Shaping a nanobody against a Bacillaceae carrier domain

The target was a carrier domain-containing protein from Bacillaceae, with this sequence: MDYRNIEDIVKGMWLEAFKKNEISTQEDFFDLGGHSLMAAQLVTKMRETFKVNISLLTFFDNSSIESLAERIYQLRAEIENVDSNEIKK

The starting binder was this nanobody: DVQLVESGGGLVHPGGSLRLSCAASGRTSSIKAYGWFRQAPGKDREFVAAIIWSDGSTYYADSVQGRFTISRDNDKNSVYLQMNSLKPEDTAVYYCAAKKGSLFVRDEDRYYYWGRGTQVTVSS

On the target, the site took in helical residues such as Tyr3, Arg4, Glu7, Asp31, Asp61, Glu66 and Glu70, the loops from Thr25 to Asp28 and Asn62 to Ser64, and the tail from Ile87 to Lys89. Numbering runs sequentially along each chain, without an antibody scheme. All structures and binding effects here were computed, not measured, and may be mistaken. Each variant was made by mutating the incumbent, the best binder so far.

The first mutation was phenylalanine 104 to leucine, in CDR3, where the ring lay against the target's Tyr3 and Arg4. Carrying leucine, the binder was predicted to be weaker than the incumbent. It could not be placed reliably on the target, so any explanation is tentative, but leucine may have lacked the broad, flat face those neighbors suit.

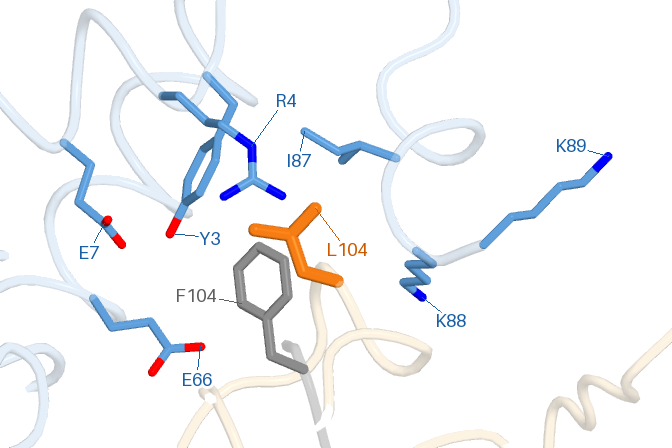
Phenylalanine 104 to leucine near target Tyr3 and Arg4, with the old side chain gray, the new one orange and target residues blue. Each close-up shows one of several predicted models, with close polar atoms joined by dashes; some don't hold up in repeat predictions, and the text doesn't count them.

Next, phenylalanine 104 to leucine was paired with serine 102 to glycine. That CDR3 serine hydrogen-bonded to target Glu70 and, through its backbone, Glu66. The variant behaved in the modelling as a compromised binder, again without a dependable placement. Since leucine alone had done likewise, glycine's effect was unclear.

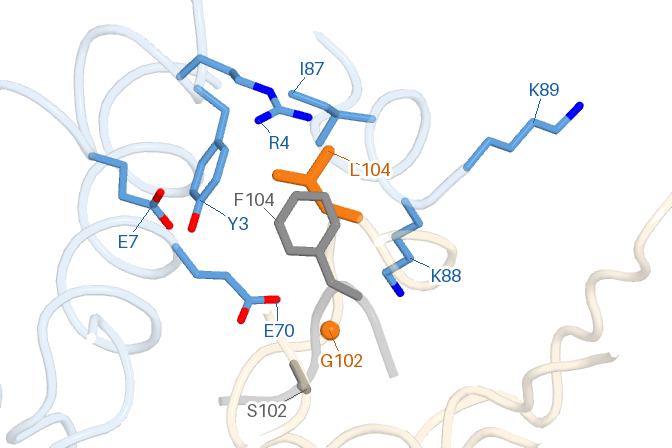
Phenylalanine 104 to leucine and serine 102 to glycine, near target Tyr3, Arg4 and Glu70.

Lysine 100 to arginine changed a CDR3 residue that formed a salt bridge with target Asp28 and backbone hydrogen bonds to Gln26, Ser64 and Ser67. The mutation was predicted to be highly beneficial, and this variant became the incumbent. Arg100 bridged to target Asp31, lay along Gln26, Asp28 and Ser64, and added a hydrogen bond to the Gln26 backbone. The binder's Val105 also reached target Lys89, although some contacts, including Arg27's bridge to target Asp28, disappeared. Arginine's wide guanidinium group probably suited this acidic, polar patch better than lysine's small tip.

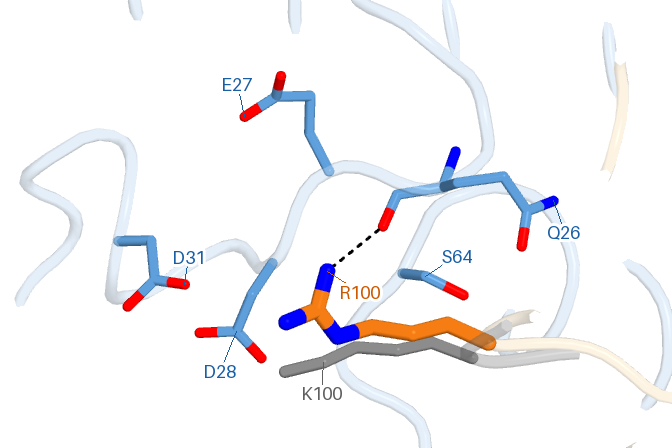
Lysine 100 to arginine beside target Gln26, Asp28, Asp31 and Ser64.

Arginine 100 to lysine then came together with lysine 99 to histidine. The arginine bridged to target Asp31, and its CDR3 neighbor Lys99 to Glu66. This variant seemed, by prediction, to bind far less strongly than the incumbent. No trustworthy complex emerged. Reverting position 100 presumably hurt, and the shorter, mostly uncharged histidine may have added to the damage.

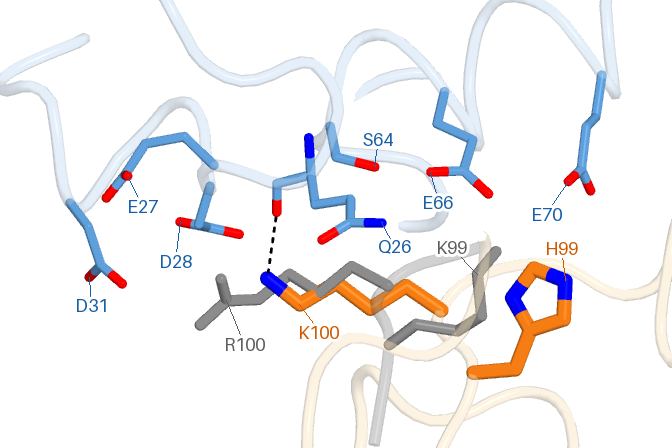
Arginine 100 to lysine and lysine 99 to histidine, near target Asp28, Asp31 and Glu66.

Serine 30 to asparagine altered a CDR1 residue that had no consistent contact with the target. It rendered the modelled binder stickier and was carried forward. Asn30 rested against target Asp61 and hydrogen-bonded to Ser63 and the backbone of Phe60. The longer amide apparently reached partners that serine could not. Elsewhere, the binder's Arg27 regained its bridge to target Asp28, while Arg100 lost its bridge to Asp31.

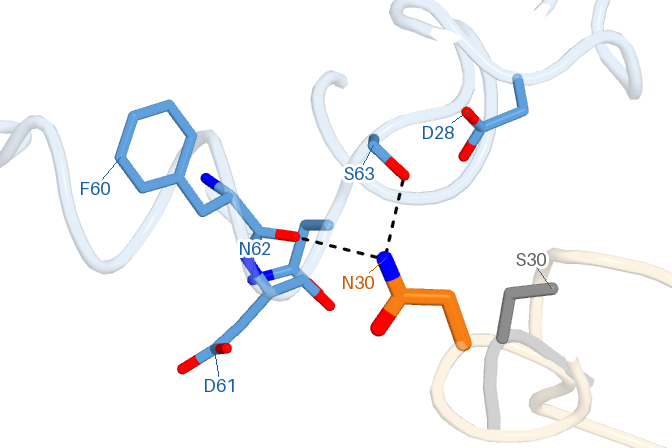
Serine 30 to asparagine beside target Phe60, Asp61 and Ser63.

Arginine 110 to asparagine replaced a CDR3 residue that bridged to target Glu7 and Glu66 while sitting near the like-charged Arg4. With asparagine, the binder was expected to be much weaker than the incumbent. Asn110 made only a hydrogen bond to target Glu66. The salt bridges were probably worth far more than any relief from repulsion.

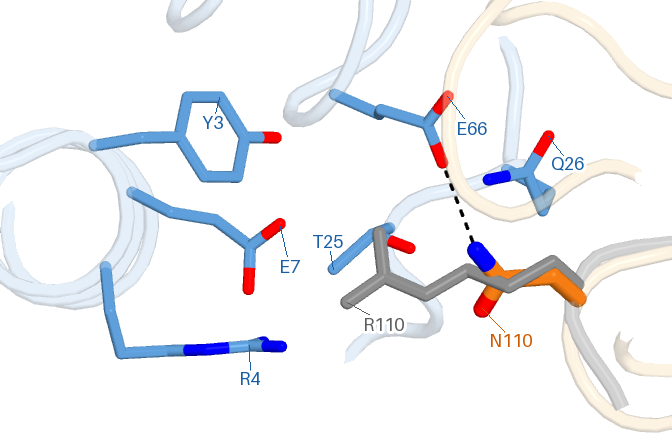
Arginine 110 to asparagine near target Arg4, Glu7 and Glu66.

Lysine 99 to serine changed a side chain that lay against target Gln26 and bridged to Glu66. In the calculations, this variant behaved as a severely compromised binder. Its position on the target was uncertain, but a short, neutral serine could hardly have replaced that salt bridge. Together with the histidine variant, this suggested a need for reach and positive charge.

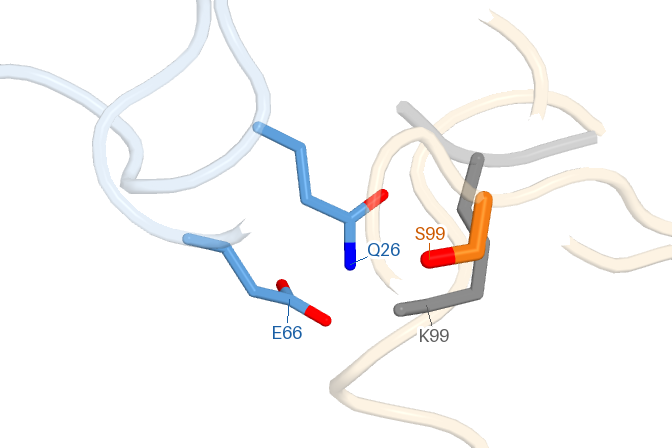
Lysine 99 to serine near target Gln26 and Glu66.

Arginine 27 to asparagine, in CDR1, was combined with tyrosine 112 to glycine, in CDR3. In the incumbent, the arginine bridged to target Asp28 and Asp31, while the tyrosine lay against Gln26 and Glu27 and hydrogen-bonded to the latter. The pair was predicted to be beneficial, and both mutations entered the incumbent. Asn27 hydrogen-bonded to both aspartates, Gly112 only grazed target Gln26, and Arg100 recovered its bond to the Gln26 backbone. Smaller neighbors may have let Arg100 settle better, but neither mutation could be credited separately.

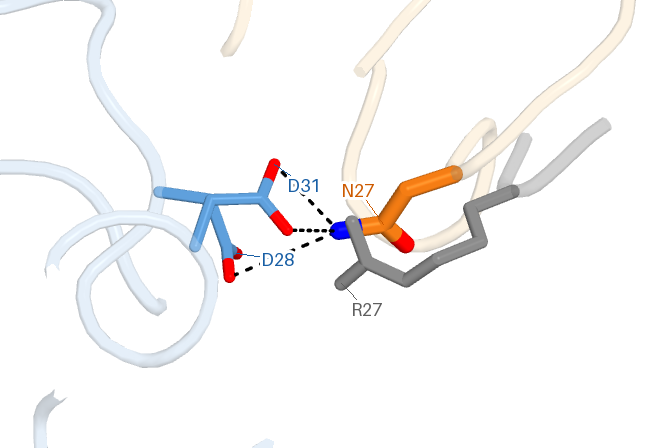
Arginine 27 to asparagine beside target Asp28 and Asp31.

Leucine 103 to isoleucine changed a CDR3 residue nestled among target Tyr3, Glu70, Ile87 and Lys89, with a backbone hydrogen bond to Glu66. The variant seemed in the model to bind about as strongly as the incumbent, and was not kept. Ile103 touched target Tyr3, Glu66, Glu70 and Ile87, giving up Lys89 and the backbone bond. A hydrophobic group of the same size apparently served equally well.

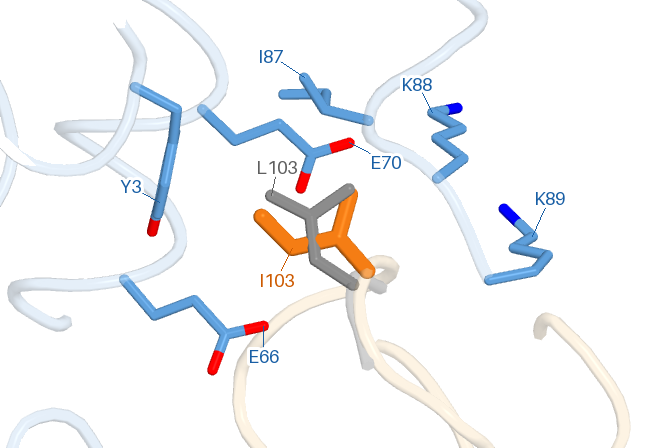
Leucine 103 to isoleucine among target Tyr3, Glu66, Glu70, Ile87 and Lys89.

Arginine 110 to glutamine revisited the residue bridging to target Glu7 and Glu66, whose backbone now also bonded to Gln26. This made the binder less sticky in the prediction. Gln110 retained only the backbone bond. Both neutral amides had now fallen short, which pointed to the importance of the charge.

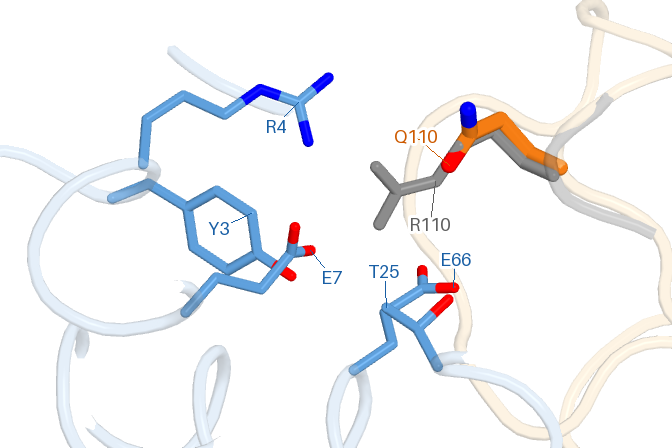
Arginine 110 to glutamine near target Glu7 and Glu66.

Arginine 100 to lysine was then made alone, at a point when the arginine bridged to both target Asp28 and Asp31. Carrying lysine, the binder was predicted to be weaker than the incumbent. Lys100 kept its own backbone bonds and the Asp28 bridge, but lost Asp31, the close fit against Gln26 and Ser64, and the bond to the Gln26 backbone. Positive charge alone did not appear sufficient here.

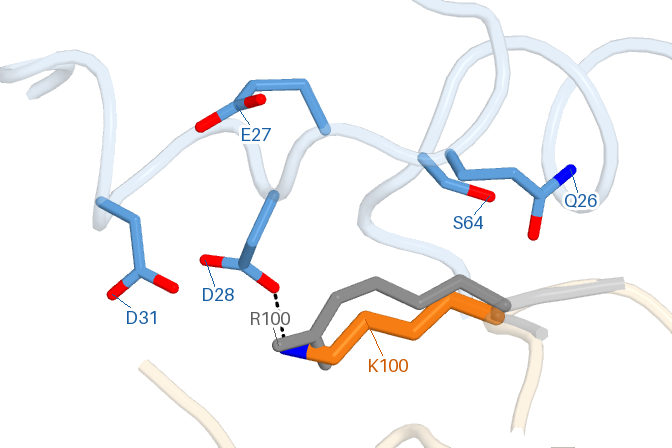
Arginine 100 to lysine beside target Gln26, Asp28, Asp31 and Ser64.

Glycine 101 to phenylalanine came with leucine 103 to methionine. The CDR3 glycine only brushed target Gln26 and Glu66, while the leucine sat between Tyr3, Glu70 and the tail. The variant behaved computationally as a badly compromised binder, with no reliable docking. A ring in place of glycine might have crowded or reshaped the loop, though methionine could also have been responsible.

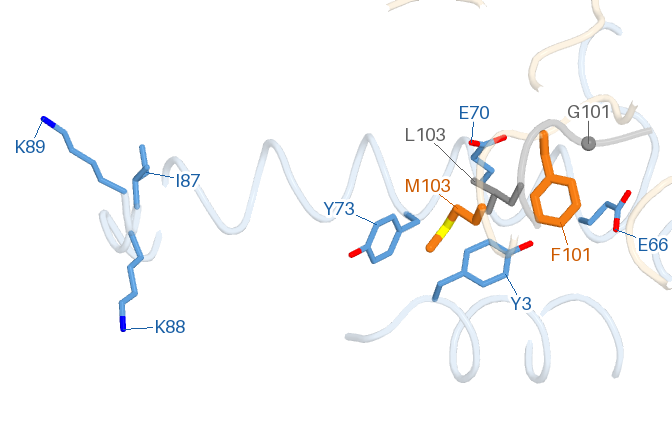
Glycine 101 to phenylalanine and leucine 103 to methionine, near target Tyr3, Glu66, Glu70 and Ile87.

Arginine 100 to tyrosine was joined by tyrosine 113 to tryptophan. The arginine held target Asp28 and Asp31, and the CDR3 tyrosine hydrogen-bonded to the Gln26 backbone. The combination was predicted to be highly detrimental. Tyr100 still lay against target Asp28 and Ser64 but formed no salt bridges, Trp113 made no lasting contact, and Asn27 let go of both aspartates. Losing the charge was a plausible cause, though not an isolated one.

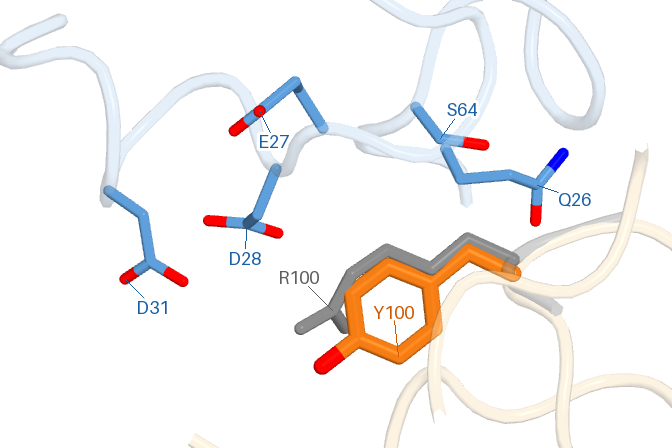
Arginine 100 to tyrosine beside target Asp28, Asp31 and Ser64.

Arginine 100 to tyrosine was also tried with phenylalanine 104 to serine. Alongside the arginine's aspartate contacts, the phenylalanine now lay against target Tyr3 and Lys88, sharing a backbone hydrogen bond with the latter. This variant seemed, as modelled, to bind much less strongly than the incumbent. It could not be positioned with confidence, perhaps because a charged anchor and an aromatic one went at once.

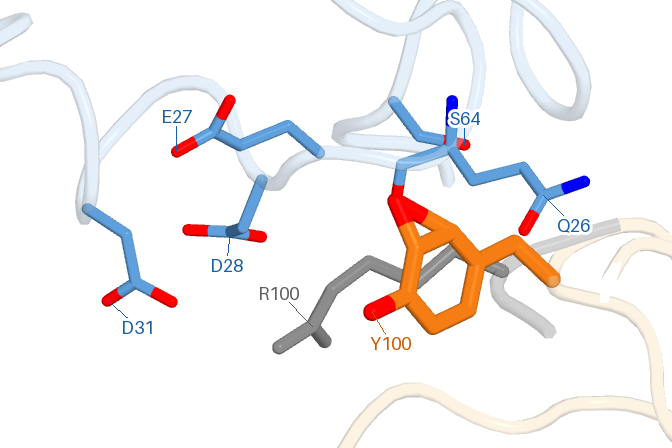
Arginine 100 to tyrosine near target Gln26, Asp28 and Asp31.

Serine 102 to glutamate replaced a residue hydrogen-bonded to target Glu70. It left the binder, by prediction, no more or less sticky, and the incumbent stayed. Glu102 lost the bond and placed its negative charge near target Glu70. The contacts did not explain why this was tolerated.

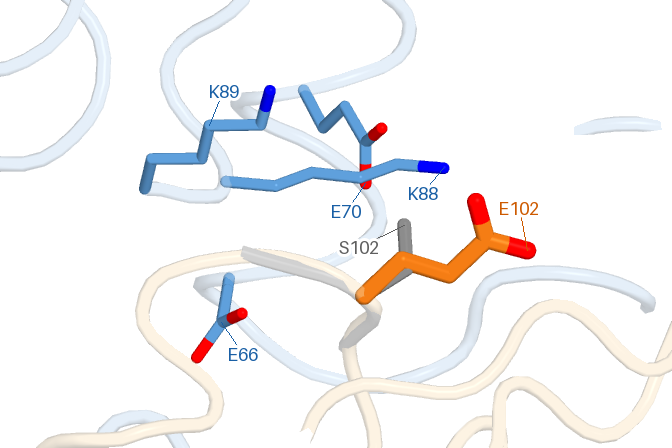
Serine 102 to glutamate near target Glu66 and Glu70.

Asparagine 30 to arginine accompanied arginine 100 to lysine. The asparagine engaged target Phe60, Asp61 and Ser63, and the arginine held Asp28 and Asp31. Carrying both mutations, the binder was expected to be far weaker than the incumbent. Arg30 kept the hydrogen bonds, left Asp61, touched target Phe30 and bridged to Asp28. Lys100 bridged to both aspartates, but Asn27 lost its bonds to them. The drop exceeded that for lysine alone, hinting that Arg30 disturbed this cluster despite its new contacts.

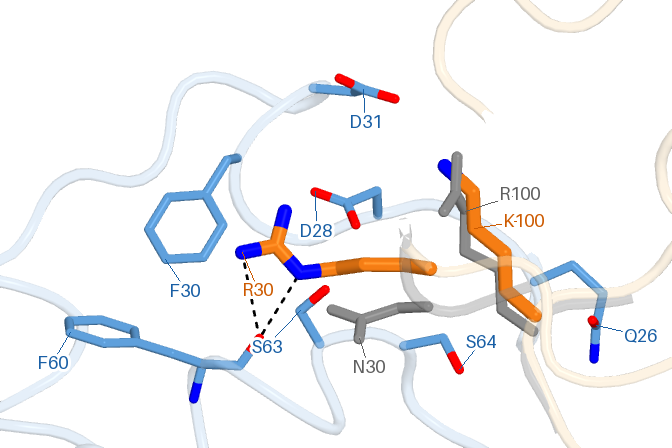
Asparagine 30 to arginine and arginine 100 to lysine, near target Asp28, Phe30, Asp31, Phe60 and Ser63.

Leucine 103 to glutamate changed the side chain lying among target Tyr3, Glu70, Ile87 and Lys89. The modelled variant behaved as a compromised binder. Glu103 gained a salt bridge to target Lys89 but lost Tyr3, and its backbone bond moved from Glu66 to Glu70. The bridge probably could not repay putting a charge in a partly hydrophobic spot beside another acid.

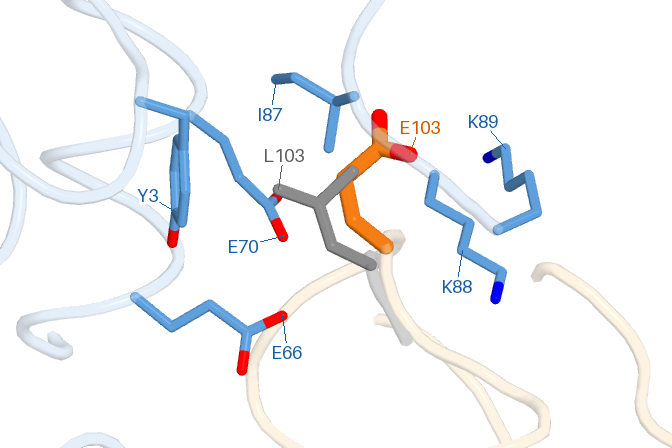
Leucine 103 to glutamate among target Tyr3, Glu70, Ile87 and Lys89.

Leucine 103 to asparagine was paired with tyrosine 113 to threonine, changing the residues that touched target Tyr3 and bonded to the Gln26 backbone, respectively. Together they were predicted to be very detrimental. Asn103 hydrogen-bonded to target Glu70 but left Tyr3, Thr113 had no stable contact, and Asn27 lost both aspartates. A polar residue at 103 again looked unsuitable, although the change at 113 may have contributed.

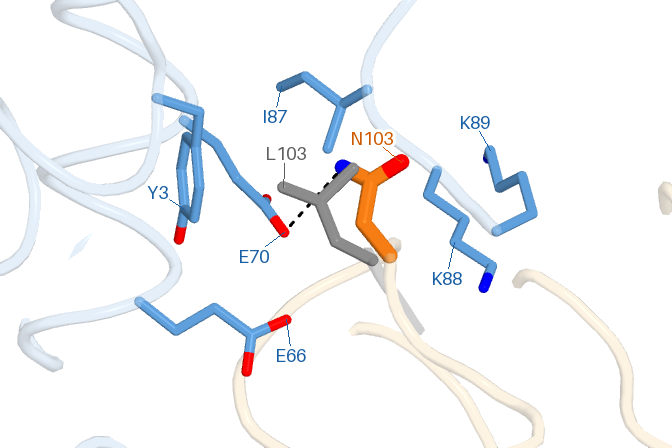
Leucine 103 to asparagine among target Tyr3, Glu70, Ile87 and Lys89.

Asparagine 30 to isoleucine replaced the amide that touched target Asp61 and bonded to Ser63 and the Phe60 backbone. The variant seemed, in the prediction, to bind far less strongly than the incumbent. Ile30 made no persistent target contact, and Asn27 lost its bond to target Asp28. A branched hydrocarbon cannot supply side-chain hydrogen bonds, which likely explained the loss.

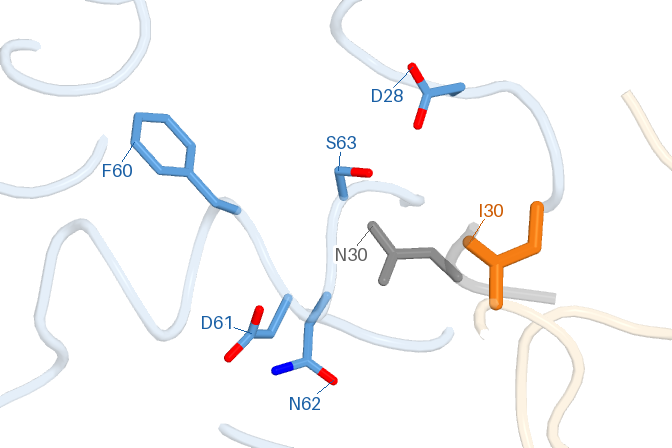
Asparagine 30 to isoleucine near target Phe60, Asp61 and Ser63.

The best design overall therefore carried arginine 27 to asparagine, serine 30 to asparagine, lysine 100 to arginine and tyrosine 112 to glycine. It was predicted to bind far better than the starting nanobody, with a confidently modelled interface.

Its sequence was: DVQLVESGGGLVHPGGSLRLSCAASGNTSNIKAYGWFRQAPGKDREFVAAIIWSDGSTYYADSVQGRFTISRDNDKNSVYLQMNSLKPEDTAVYYCAAKRGSLFVRDEDRYGYWGRGTQVTVSS

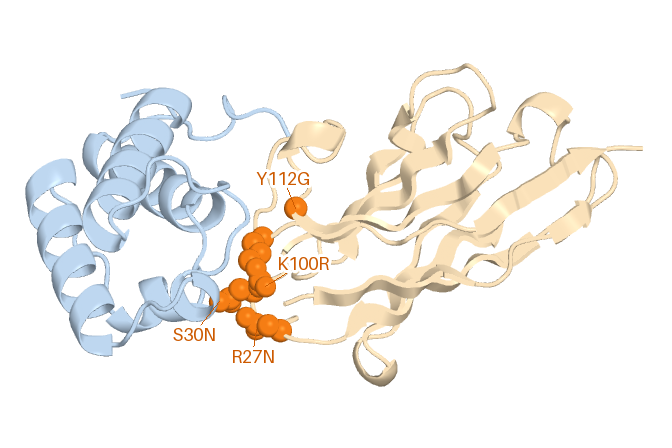
The whole final complex, with the target pale blue, the binder pale orange and side chains that differ from the start as orange spheres.

For this largely acidic site, the predictions favored long, positive side chains at three CDR3 positions: Lys99 facing target Glu66, Arg110 facing Glu7 and Glu66, and Arg100, in preference to lysine, facing Asp28 and Asp31. They favored a compact hydrogen-bonding amide at binder position 30, beside target Phe60, Asp61 and Ser63. Near the target's Tyr3 and tail, they favored leucine or isoleucine at 103 and phenylalanine over leucine at 104. Asn27 and Gly112 were supported only as a pair, and position 102 tolerated glutamate.

The predictions argued against neutralizing 99, 100 or 110, making 30 hydrophobic, or making 103 charged or polar, even where a new salt bridge resulted. Replacing Gly101 or Tyr113 also looked risky, although neither was changed alone.